The target is a Nudix hydrolase domain-containing protein from Gammaproteobacteria.

Target sequence: MTEFSGCKLALILNGKLLVYKRDFSDSIPFSGMYDLPGGGREGEESPVECVLRELEEEFGLQVSEERLSYCEKYALSSGSYGYFYAAKICEEELNMISFGNEGVSWQMMSIHDYLSKTDSIPHLKERIHKYLERAL

Starting nanobody sequence: EVQLVESGGGLVQPGGSLRLSCAASGRTSSIDVMGWFRQAPGQEREFVALIILDFNVTDYSDSAKGRFTISRDNAKNTVYLQMNSLKPEDTGVYFCAAKRGIGAPELYWGQGTQVTVSS

The site on the target joins helix residues (I111, Y131, L132, R134, A135), strand residues (I12, L13, S69, Y70, C71, K88), the loop at N14 and G15, and the terminal L136. Numbering is sequential along each chain and follows no antibody scheme. All structures and outcomes here are computed predictions, untested by experiment. Each mutant is made from the running best, initially the starting nanobody.

## Mutant 1

What happens when T28A, F55V, N56G and P105S are combined? In CDR2, F55 rests against target I12, S69, A87 and K88, with a backbone hydrogen bond to G15, while N56 touches target N14. Binder T28 (CDR1) and P105 (CDR3) make no lasting contact.

The mutant ranks far worse and cannot be placed reliably on the target. Trimming the CDR2 side chains may remove useful packing, but no single mutation can be blamed.

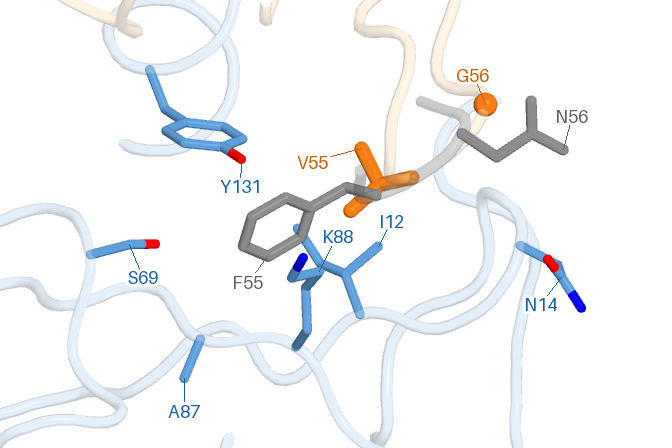
F55V and N56G, with old side chains gray, new ones orange, and target residues including I12, N14 and K88 blue. Each close-up shows one of several predicted models, with close polar atoms joined by dashes; some don't hold up in repeat predictions, and the text doesn't count them.

## Mutant 2

How do D54Y, F55Y, K99R and I102G fare together? Binder D54 grazes target K88, beside F55 on the strands. In CDR3, K99 hydrogen-bonds to the target's R134 backbone and touches A135 and L136, while I102 lies against target Y70, Y131, R134 and A135.

The modelled interaction gets much weaker. No dependable pose emerges, so contacts cannot show which change matters.

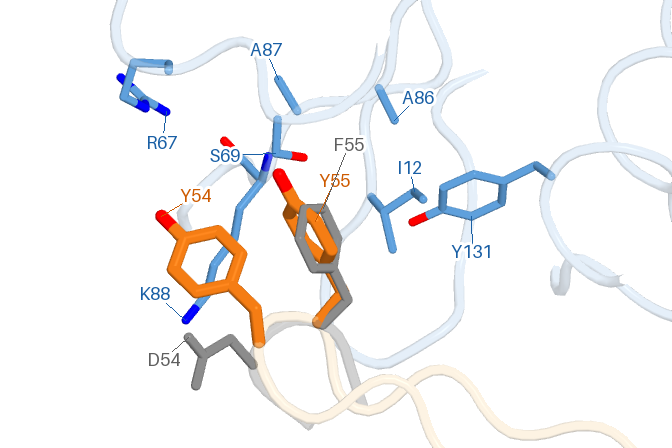
F55Y and D54Y, overlaid on the earlier pose, near target I12, R67, S69 and K88.

## Mutant 3

What does D59E do to a CDR2 aspartate that touches target L132?

This design ranks far worse, and its placement is uncertain. The charge is unchanged, so the extra length may be the difficulty.

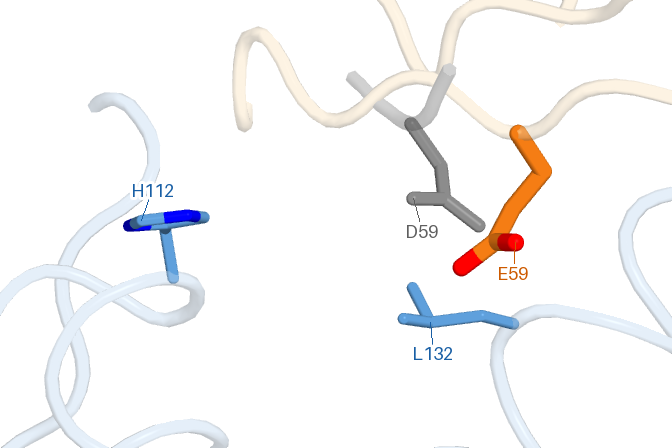
D59E beside target H112 and L132.

## Mutant 4

What follows from V33F, which enlarges a CDR1 residue lying against target A135 and L136?

The result is a much weaker modelled interaction, with no settled pose. A phenyl ring probably crowds the end of the target chain.

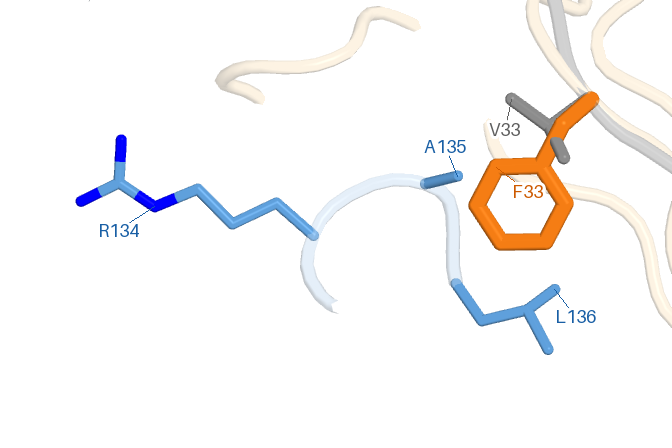
V33F, overlaid on the earlier pose, with target R134, A135 and L136.

## Mutant 5

How does I52L affect the CDR2 contact with target Y131 and A135?

The mutant ranks far worse, and its position is unresolved. These side chains are equal in size, which suggests that isoleucine's branching near the backbone suits this helix surface.

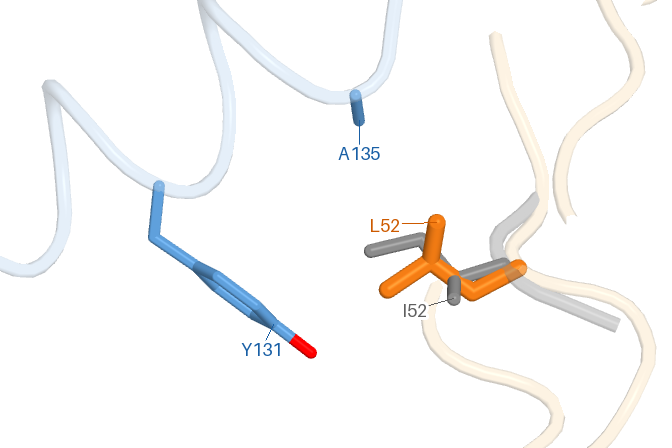
I52L, overlaid on the earlier pose, with target Y131 and A135.

## Mutant 6

What does F55Y do alone, where the binder's ring meets target I12, S69, A87 and K88?

The modelled interaction becomes far weaker, leaving no trustworthy pose. Tyrosine adds only a hydroxyl, which may lack room or a hydrogen-bond partner here.

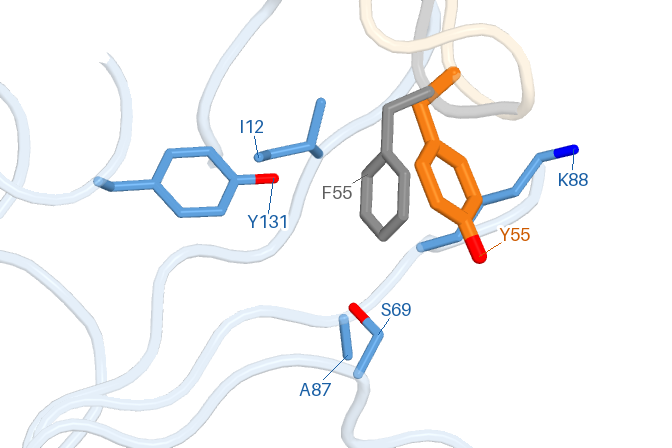
F55Y, overlaid on the earlier pose, among target I12, S69, A87, K88 and Y131.

## Mutant 7

What comes of I102A, which shortens the CDR3 side chain touching target Y70, Y131, R134 and A135?

It ranks far worse, without a reliable placement. Alanine probably offers too little nonpolar surface to the target's tyrosines.

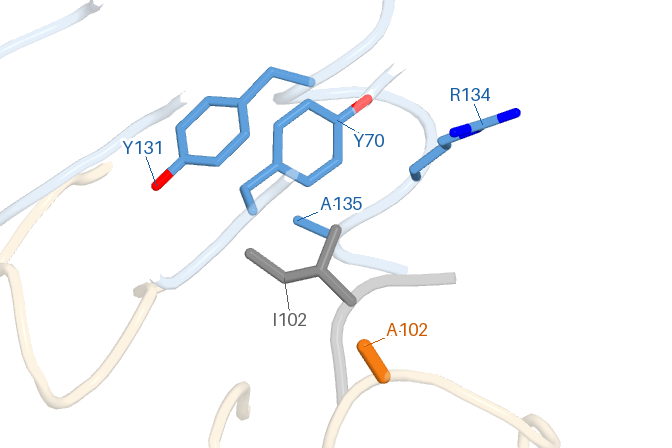
I102A, overlaid on the earlier pose, with target Y70, Y131, R134 and A135.

## Mutant 8

What if D59I makes the binder's contact with target L132 nonpolar?

The modelled interaction gets weaker, though less severely than with glutamate, and the pose is again uncertain. Isoleucine might seem a natural partner for leucine, and the contacts do not explain the preference for aspartate.

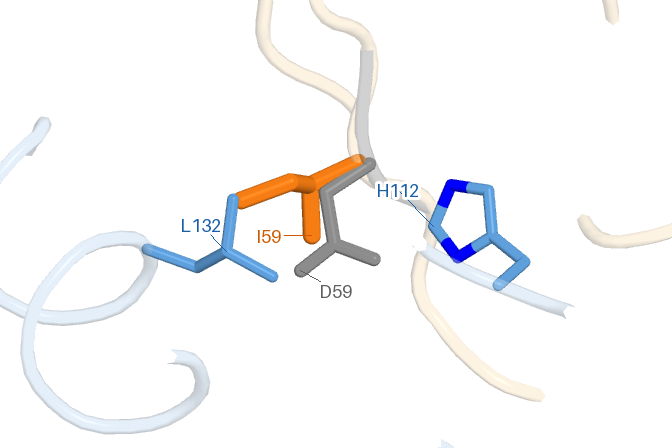
D59I, overlaid on the earlier pose, near target H112 and L132.

## Mutant 9

How does F55L fare, replacing the binder's ring beside target I12, S69, A87 and K88 with a branched side chain?

It ranks better and becomes the running best. L55 keeps the contacts with target I12 and K88, gives up S69 and A87, and makes backbone hydrogen bonds to N14 as well as G15. Leucine may let CDR2 settle against the target loop while keeping enough reach. Valine, tried only alongside other mutations, may be too short.

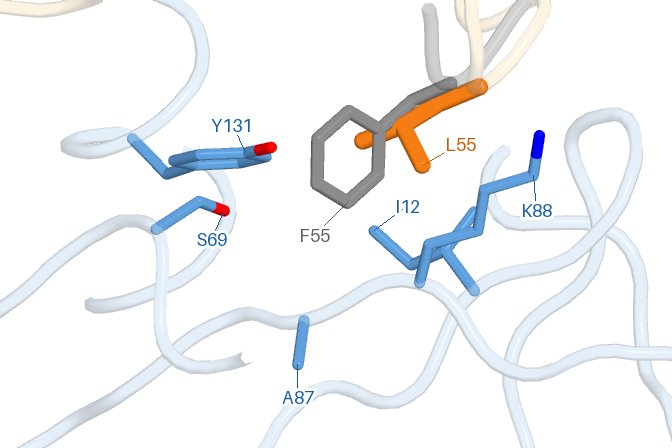
F55L among target I12, S69, A87, K88 and Y131.

## Mutant 10

With L55 in place, what does I102V do to the binder's fit against target Y70, Y131, R134 and A135?

The modelled interaction gets much stronger, and the mutation is carried forward. V102 touches the same residues, so the contacts alone do not explain the gain. Given the alanine result, valine plausibly fills a space that is a little tight for isoleucine.

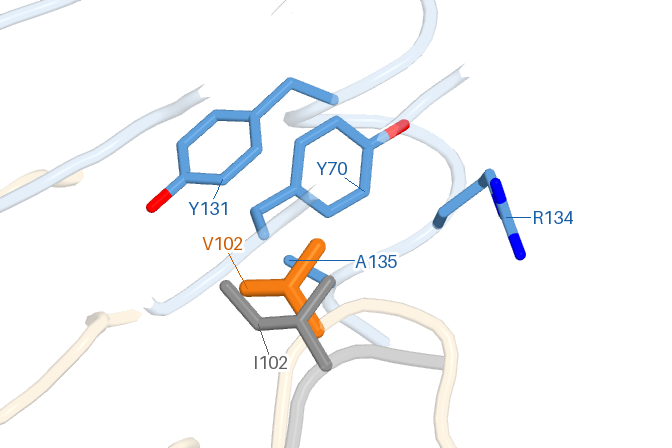
I102V against target Y70, Y131, R134 and A135.

## Mutant 11

What is the joint effect of D32N, G103M, A104S and L107K? Binder D32 (CDR1) and A104 (CDR3) have no persistent target partner. Elsewhere in CDR3, G103 shares a backbone hydrogen bond with target R134, and L107 touches target L136.

The combination ranks better, and all four mutations enter the running best. M103 trades the R134 bond for contact with target Y70, and K107 hydrogen-bonds to the backbone of target L136, while N32 and S104 remain unengaged. Binder D54 gains a backbone hydrogen bond to target K88, K99 gains a bond to the target's A135 backbone, and V102 loses touch with target R134. The new packing and polar bonds may outweigh the losses, but the credit cannot be divided.

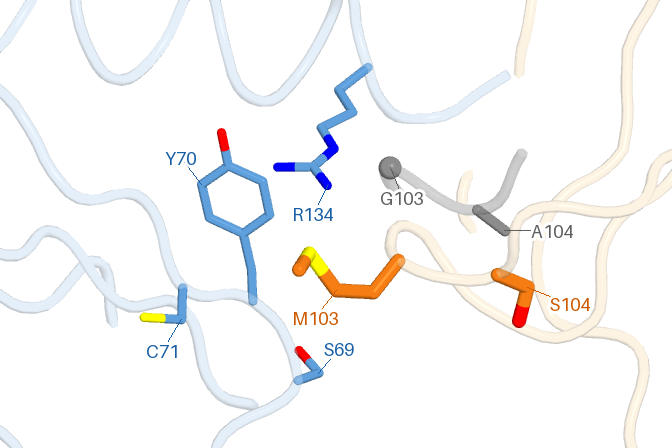
G103M and A104S near target S69, Y70, C71 and R134.

## Mutant 12

What happens when M103R puts a charge where the binder's methionine meets target Y70?

The mutant ranks far worse. R103 still touches target Y70, and adds a hydrogen bond to the C71 backbone and a salt bridge with E72. However, it also sits near the target's positive R134, so repulsion and the cost of shedding water may exceed those gains.

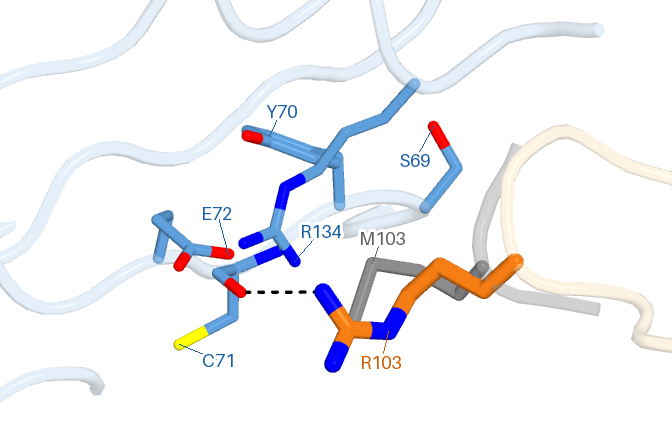
M103R with target Y70, C71, E72 and R134.

## Mutant 13

How does the reversal L55F fare now, where the binder's leucine touches target I12 and K88?

A much weaker modelled interaction results. F55 keeps those contacts and the backbone bonds to target N14 and G15, and also reaches A87 and Y131, but binder D54 loses its bond to target K88. The bulkier ring may nudge CDR2 out of position.

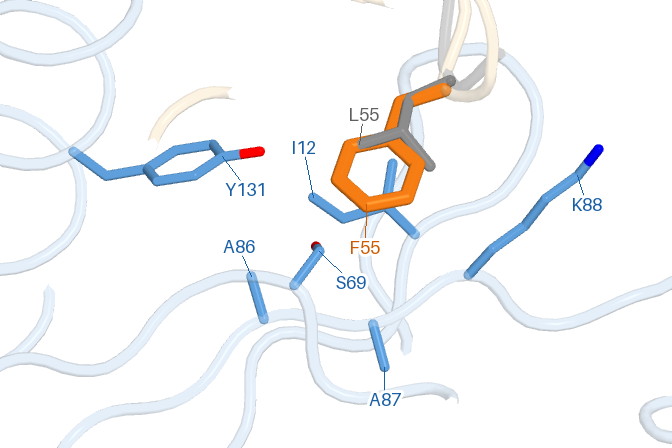
L55F among target I12, A87, K88 and Y131.

## Mutant 14

What does L50N do to the CDR2 contact with target A135 and L136?

The design ranks worse. N50 still reaches target L136 but loses A135, and a polar amide is probably a poorer match for these nonpolar side chains.

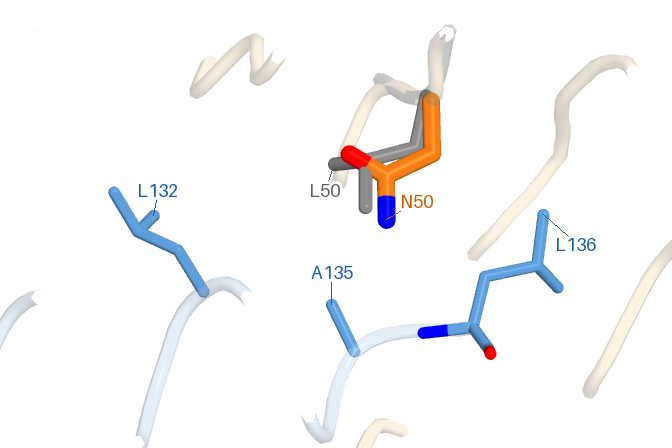
L50N near target L132, A135 and L136.

## Mutant 15

What if K99Y replaces the CDR3 lysine that hydrogen-bonds to the backbone of target R134 and A135 and lies along A135 and L136?

The modelled interaction gets far weaker, with no clear pose. Lysine's flexible, positive tip suits the exposed carbonyls at a helix end, and a rigid ring probably cannot take over that role.

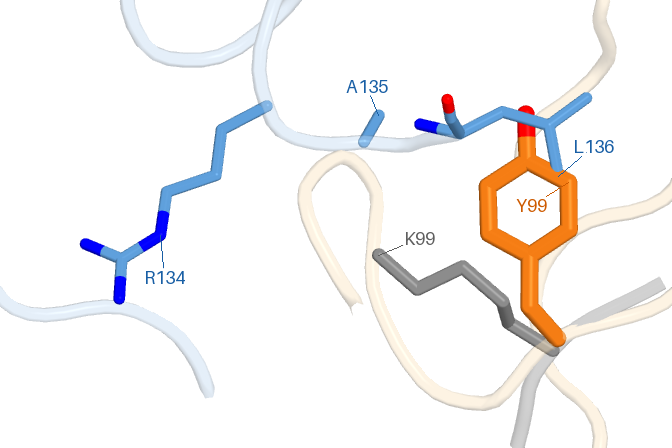
K99Y, overlaid on the earlier pose, with target R134, A135 and L136.

## The overall best

Mutant 11 is the best design and ranks far better than the start. It carries D32N, F55L, I102V, G103M, A104S and L107K, and its interface is predicted with confidence.

Final sequence: EVQLVESGGGLVQPGGSLRLSCAASGRTSSINVMGWFRQAPGQEREFVALIILDLNVTDYSDSAKGRFTISRDNAKNTVYLQMNSLKPEDTGVYFCAAKRGVMSPEKYWGQGTQVTVSS

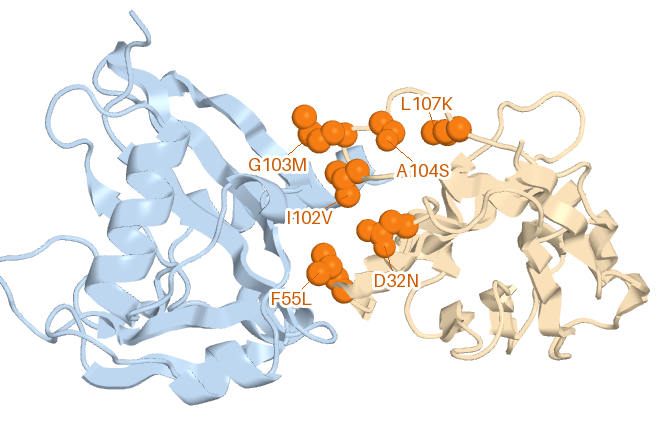
The final complex, with the target pale blue, the binder pale orange, and side chains that differ from the start as orange spheres.

## What this target wants

The predictions favor closely fitted nonpolar side chains around the target's last helix and tail. Binder V33, L50, A97 and framework F37 surround target L136, while binder I52 and V102 meet target Y131 and A135. On the target's strands, they favor leucine at binder position 55, against target I12 and K88 with its backbone bonded to N14 and G15. Nearby, binder V57 covers target I12 and I111.

Among polar residues, the predictions favor lysine at binder position 99 for the target backbone at the helix end, and aspartate at 59 beside target L132. Binder M103 and K107 belong to the best combination, though neither was introduced alone.

The changes they disfavor in the binder are aromatic rings at 33, 55 and 99, leucine at 52, asparagine at 50, glutamate or isoleucine at 59, alanine at 102, and arginine at 103 near target R134. At this site, size and shape appear to matter more to the modelled interaction than added contacts.